The starting design is a 67-residue minibinder that lies against the competence protein ComK from an unclassified Absiella. The target sequence used here may be a single domain of that protein.

Target: MIYLLYEKYPDVYCLSEKGVHCFKDTHSVKLIDRWCLRYGSSYEGRKAACQKVCGIHQKIPILLSEKTKDILFPLSDIRKDECIWLNYRAIISVKTKKDSVCILFEDGKTITLHKDIRGIKRQQTICKMFLNSLMK

Starting binder: SAEERINDKLDVLKEREITDYLIIQDGNIANVIVSFNGGRAFYLRFPILEMDKDRFRELMEELEALQ

All structures and outcomes here are computed predictions, plausible but not verified by experiment.

The binder's first strand runs alongside a target strand, with a backbone hydrogen bond between binder Q25 and target T110. Binder L22 rests on target Y6 and I111, and binder I24 on target L15 and I111. From the next two strands, binder I33 meets target Y6 and Y13, and binder Y43 meets target Y13 and V20. Around this largely hydrophobic patch, salt bridges join binder D26 to target K109 and binder R40 to target D11 and D25.

The first variant, D20S+R40M, comes out far behind the starting design in the prediction. Both mutations fall in binder loops. Serine removes a negative charge that sits close to target E82, while methionine gives up the charge that pairs with target D11 and D25. The binder can no longer be placed reliably. Losing the salt bridges may outweigh any relief from repulsion, though the two effects cannot be separated.

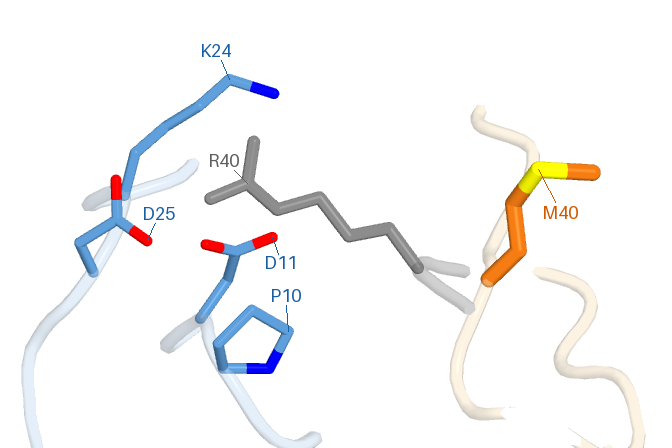
R40M laid onto the earlier design's pose, with the old side chain in gray, the new one in orange, and target P10, D11, K24 and D25 in blue. In every panel, a dashed line is a polar contact in that particular model; a bond that most other predictions lack is treated as absent in the text.

With I33M+Y43I, the modelled interaction gets weaker. The original strand residues together cover target Y6, Y13 and V20, and their replacements leave the binding position uncertain. Methionine is more flexible than isoleucine, and isoleucine lacks the broad ring of tyrosine, so this surface probably depends on shape as well as hydrophobicity.

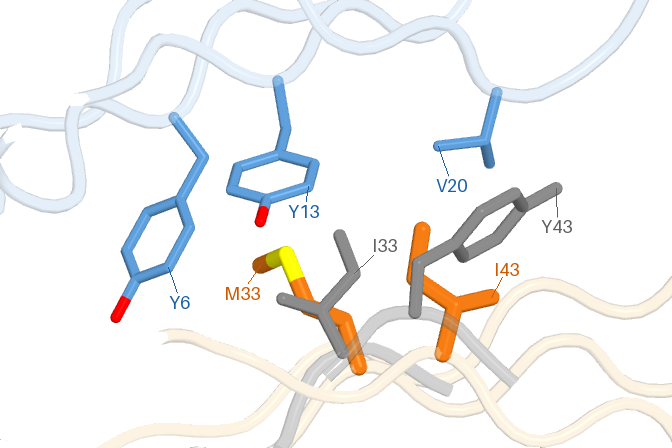
I33M+Y43I beside target Y6, Y13 and V20.

L22R+I24L falls far behind in the prediction. Both original side chains lean on target I111 from the binder's first strand, and the variant has no dependable placement. Putting a charged arginine into the hydrophobic site by target Y6 is the likelier cause, although the altered branching at binder position 24 could also disturb the fit.

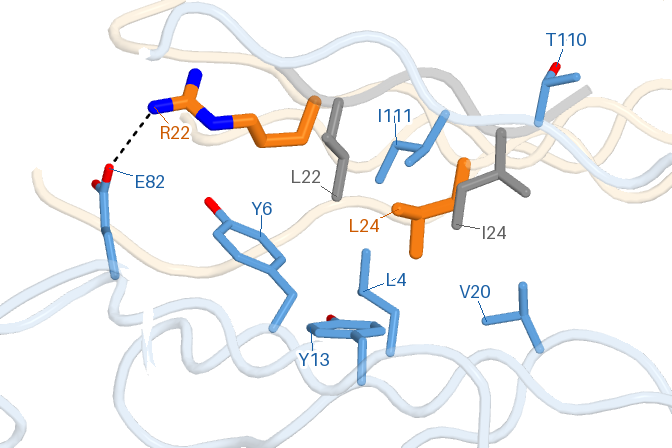
L22R+I24L among target residues including L4, Y6, V20 and I111.

N31H+E62K comes out ahead in the prediction and becomes the best design so far, so both mutations carry forward. On the second strand, histidine touches target V20 as asparagine did. Binder position 62, in the second helix, makes no lasting target contact with either charge. Elsewhere, binder D20 gains a hydrogen bond to target Y6 and a salt bridge with target K8. The binder may be seated a little differently, but neither mutation can be credited alone.

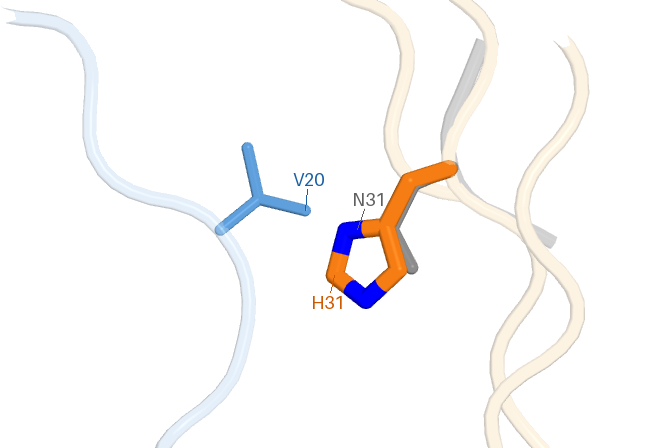
N31H next to target V20.

The modelled interaction becomes much weaker with I23T+S35Y+A41G. In the best design so far, binder I23 forms a backbone hydrogen bond with target T112, binder S35 lies against target K8, and binder A41 grazes target K8 and Y13. The variant's position is too uncertain to assign new contacts. Tyrosine might crowd the lysine, glycine might loosen its loop, and threonine might support the strand less well.

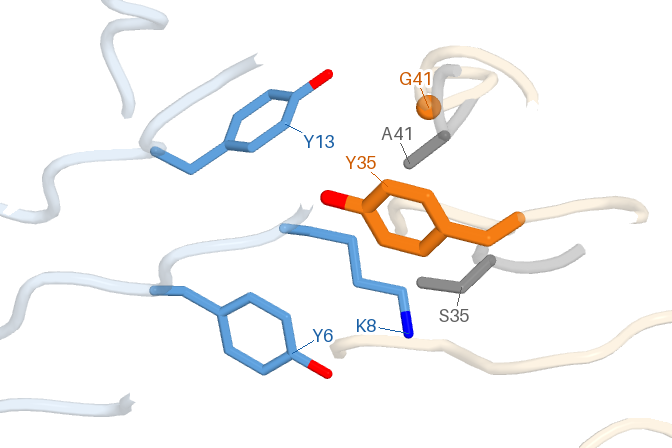
S35Y and A41G near target Y6, K8 and Y13.

L22P+R40N+Y43A also lands far behind in the prediction. It replaces the leucine on target Y6, the arginine paired with target D11 and D25, and the ring over target Y13 and V20, and no trustworthy arrangement of the complex emerges. Proline also lacks a backbone amide hydrogen and generally fits poorly in a strand. Any of these changes could contribute.

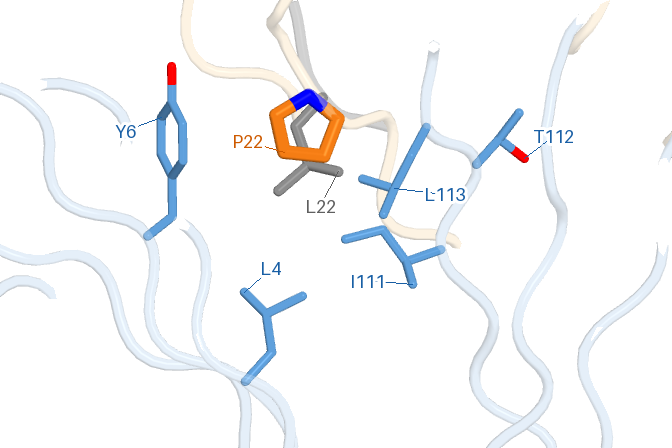
L22P facing target L4, Y6, I111, T112 and L113.

R5I+E17G+Q25R makes the modelled interaction much stronger, and all three mutations join the best design so far. Binder positions 5, in the first helix, and 17, in a loop, have no persistent target contact before or after. Binder R25 keeps the backbone hydrogen bond to target T110.

The differences appear elsewhere. In the first helix, binder L10 now rests against target K97 and T112, and binder D11 forms a salt bridge with target K98. Meanwhile binder R40 loses its salt bridges, and binder S35 no longer presses against target K8. The mutations may act indirectly by bringing the helix toward the target, though which one is responsible is unknown.

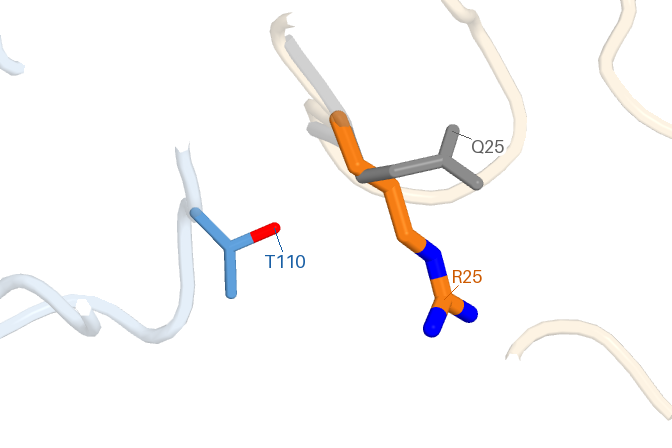
Q25R alongside target T110.

N7D+K14S+E61Q comes out about level in the prediction and is not kept. At binder position 7, aspartate retains the contact with target K98 and adds a salt bridge with target K97. Further along the helix, serine only brushes target D99, where binder K14 had a salt bridge. Binder position 61 stays out of the interface. One charge pair may simply compensate for the other.

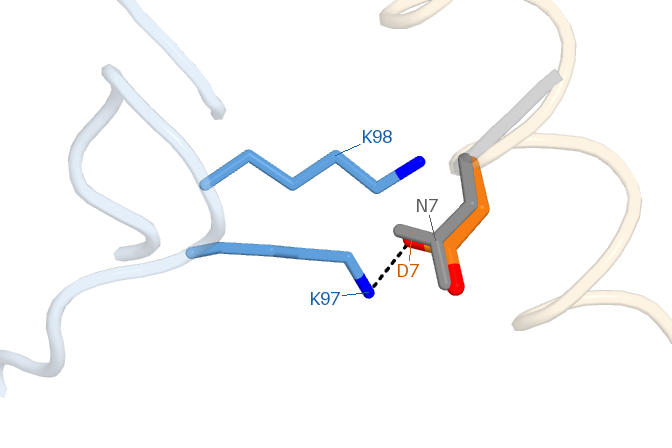
N7D beside target K97 and K98.

With N7E+L22K, the design drops far behind in the prediction. Glutamate fails to keep the asparagine's contact with target K98. Lysine still reaches target Y6 and I111 and exchanges target L4 for L113, but it brings a charge among these largely nonpolar groups. Binder L10 and D11 lose their hold on the target while binder R40 regains its salt bridges, which suggests that those bridges cannot make up for a disturbed strand and helix.

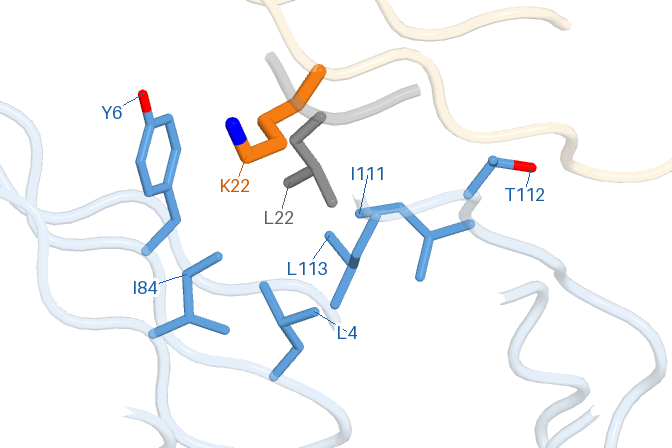
L22K among target residues including L4, Y6, I111 and L113.

A2V+K9W strengthens the modelled interaction, and the pair is carried forward in the best design so far. Both positions belong to the binder's first helix, and neither touches the target consistently before or after mutation. Binder D11 now nestles against target K98 in addition to pairing with its charge. A small adjustment of the helix is possible, but the contacts do not clearly explain the gain.

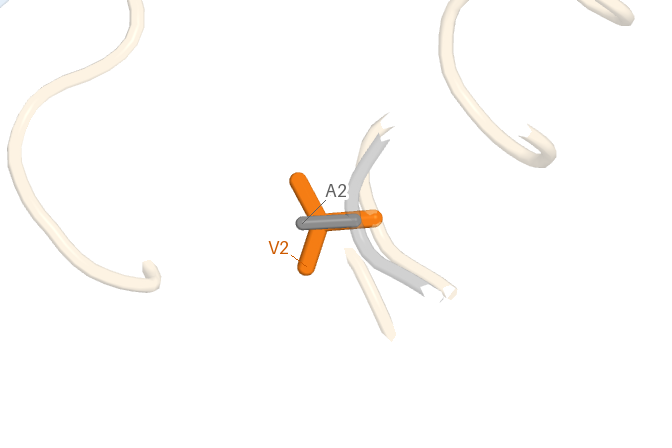
A2V, with no target residue close enough to be drawn.

D20G+Y21D comes out behind in the prediction. Glycine escapes the like charge of target E82 and hydrogen-bonds to target Y6 through its backbone, but forfeits the salt bridge with target K8. Binder Y21 had lain against target L113 and H114 and hydrogen-bonded to target S100, whereas aspartate offers only a hydrogen bond to that histidine. Close contacts with target K98 and D99 also go, as does that between binder T19 and target H114. The ring may help anchor this whole region.

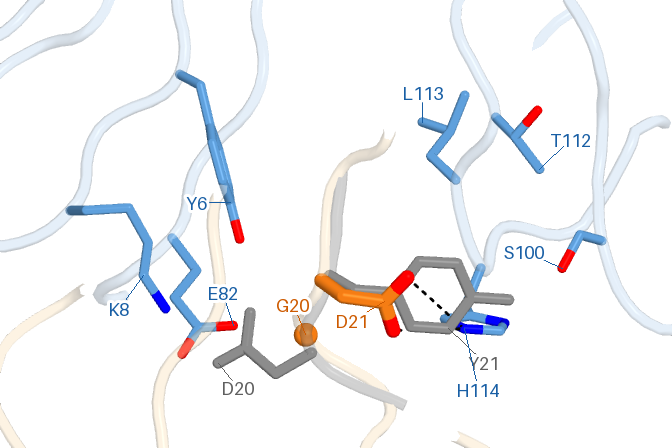
D20G+Y21D with target residues including Y6, K8, S100, L113 and H114.

For D11M+L22E+H31G, the modelled interaction is much weaker. Methionine cannot form the salt bridge with target K98, glycine has no side chain to lay on target V20, and glutamate puts a charge where leucine met target L4, Y6 and I111. The binder finds no well-defined position, plausibly because several parts of the interface suffer at once.

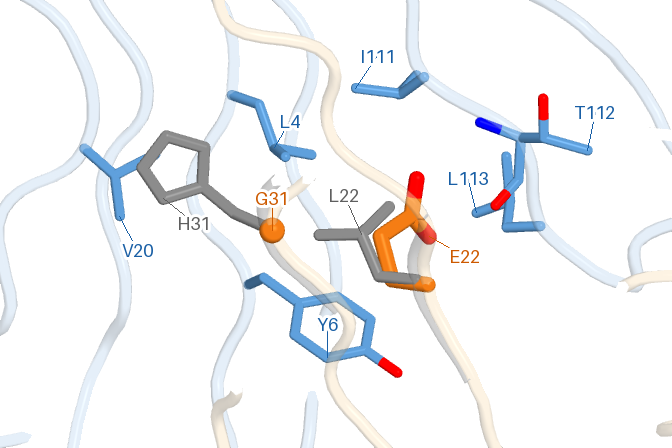
L22E and H31G laid onto the earlier design's pose, near target residues including L4, Y6, V20 and I111.

E3Q+L22E finishes far behind in the prediction. Binder position 3 only skims target K97 with either side chain, which points to L22E as the probable cause. The glutamate stays against target Y6 and I111 and even forms a salt bridge with target K8, but it loses target L4, and binder L10 parts from target K97. The new charge pair apparently does not repay the cost of drawing a carboxylate out of water into a site suited to leucine.

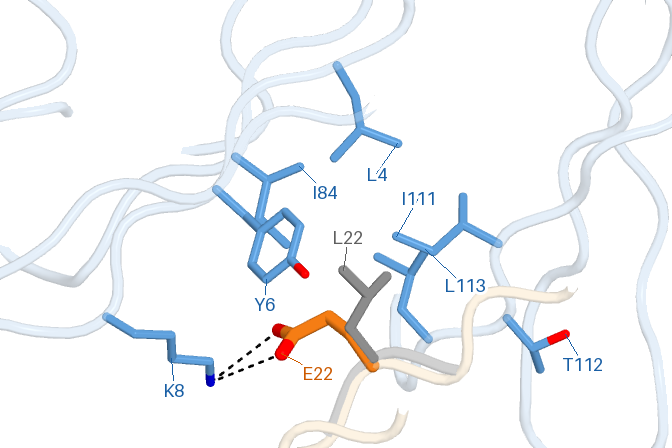
L22E among target residues including L4, Y6, K8 and I111.

Y21P+I33Y greatly weakens the modelled interaction. Proline in the first strand loses the hydrogen bond to target S100 and makes only glancing contact with target T112, L113 and H114. The binder's first helix also loses close contacts with target K97, K98 and D99. Tyrosine at binder position 33 keeps the same partners, target Y6 and Y13, so the proline is the stronger suspect, although added bulk may matter too.

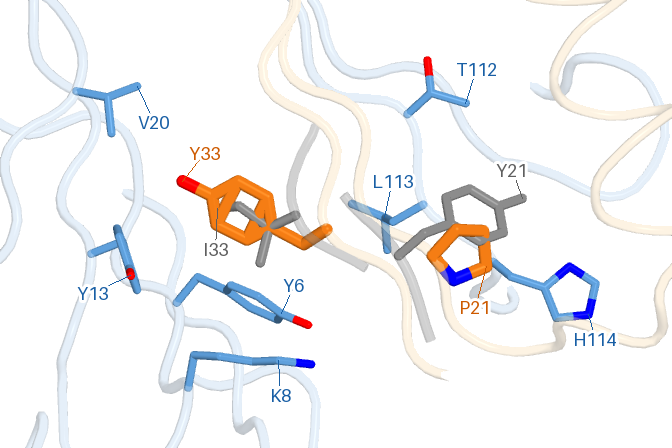
Y21P+I33Y with target residues including Y6, Y13, L113 and H114.

The prediction puts L22P+D26K far behind the best design so far. Proline touches target Y6 and I84 but gives up target L4 and I111. At binder position 26, lysine remains against target K109, now placing one positive side chain beside another. The first helix again loses contacts along target K97 to D99, consistent with a distorted strand shifting the binder.

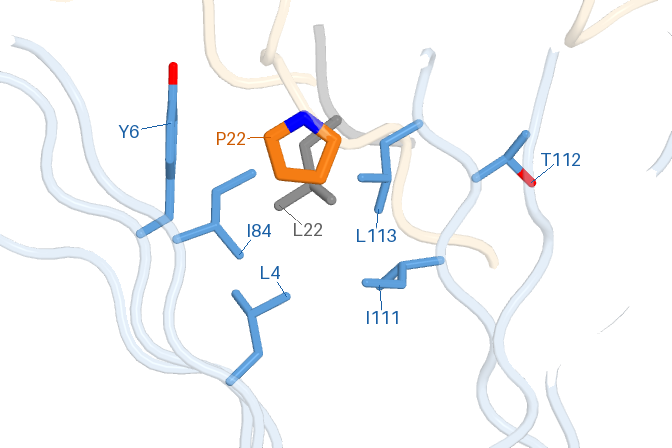
L22P near target residues including L4, Y6, I84 and I111.

E3Y+N7Q+K14E leaves the modelled interaction essentially unchanged and is not carried forward. In the first helix, tyrosine makes fuller contact with target K97, and glutamine reaches both target K97 and K98. At binder position 14, however, the salt bridge with target D99 turns into a close approach of like charges. The added contact may offset that repulsion.

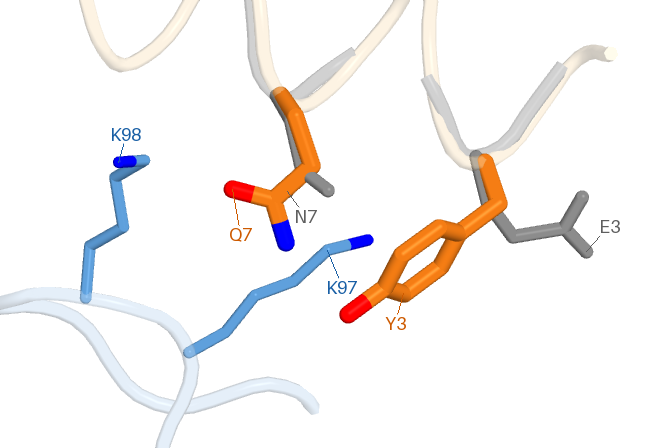
E3Y and N7Q beside target K97 and K98.

R25I+I33L roughly ties in the prediction, so the best design so far stands. The hydrogen bond from binder position 25 to target T110 survives, as expected for a bond between backbones. Leucine at binder position 33 covers target Y6 and Y13 as isoleucine does, suggesting that a similar size and chemistry suffice there.

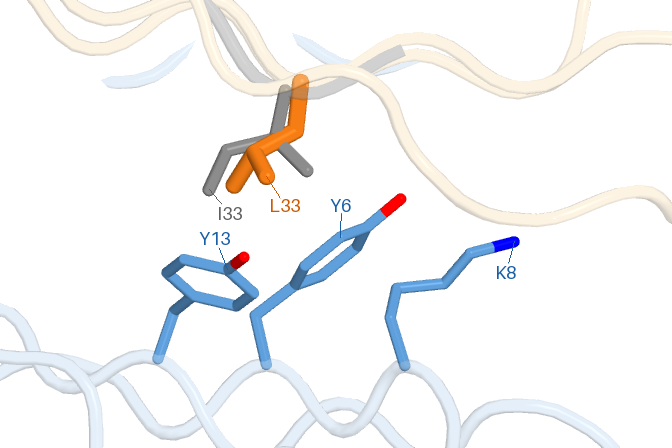
I33L facing target Y6, K8 and Y13.

With V2L+N7D+T19I, the modelled interaction is about as strong as before, and the mutations are not retained. Binder position 2 still makes no regular target contact, and isoleucine in the loop touches target H114 as threonine did. Binder D7 again forms a salt bridge with target K97, while binder D11 sits less snugly against target K98. Neither variant containing N7D turns that extra bridge into a net predicted gain.

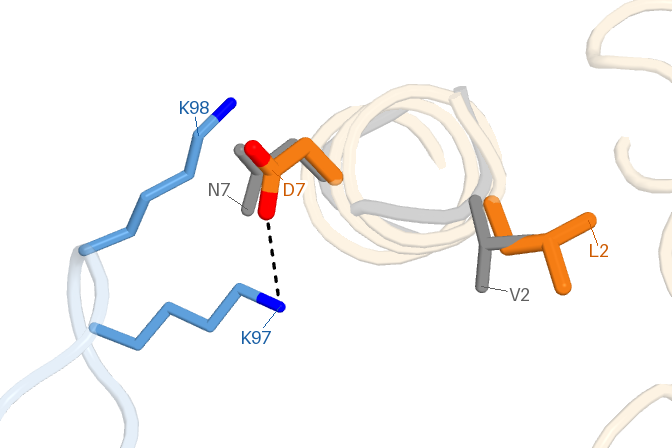
V2L and N7D, shown with target K97 and K98.

The best design overall carries A2V+R5I+K9W+E17G+Q25R+N31H+E62K and comes out far ahead of the starting design in the prediction, with a confidently modelled interface.

Final binder: SVEEIINDWLDVLKERGITDYLIIRDGNIAHVIVSFNGGRAFYLRFPILEMDKDRFRELMEKLEALQ

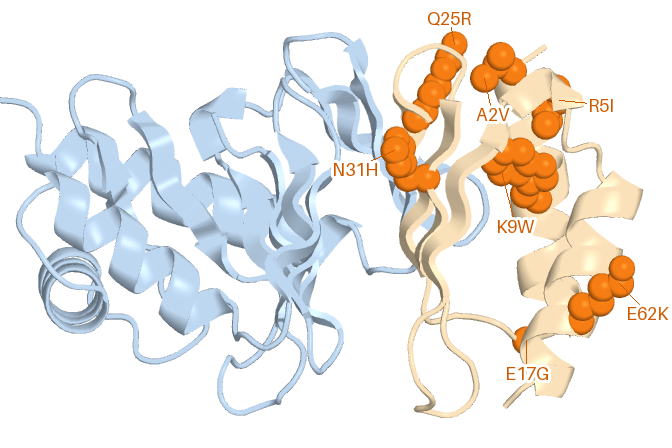
The whole final complex, with the target in pale blue, the binder in pale orange, and side chains that differ from the start as orange spheres.

Against this target, the predictions favor a binder strand paired with the target's own, with the backbone at binder positions 23 and 25 bonded to target T112 and T110. The side chain at binder position 25 appears free to vary. The hydrophobic patch seems more demanding: binder L22 covers target L4, Y6 and I111, and binder I24 covers target L15, V20 and I111. Isoleucine or leucine at binder position 33 suits target Y6 and Y13. Rings complete the surface, with binder Y43 on target Y13 and V20, binder H31 on target V20, and binder Y21 on target L113 and H114, where it also bonds to target S100.

Around this core, the favored design brings its first helix against target K97 to D99. Binder L10 supplies nonpolar contact, acidic binder D11 pairs with target K98, and basic binder K14 pairs with target D99, although binder positions 3, 7 and 14 tolerate some combined changes. Acidic binder D20 engages target Y6 and K8 despite the nearby target E82. Positions outside the interface also deserve attention, since every predicted gain includes at least one.

The predictions chiefly disfavor a charge or proline at binder position 22 and loss of the ring at binder position 21 or 43. Those changes always come with other mutations, but every variant containing one falls behind. An extra salt bridge is not expected to make up for a disrupted hydrophobic core.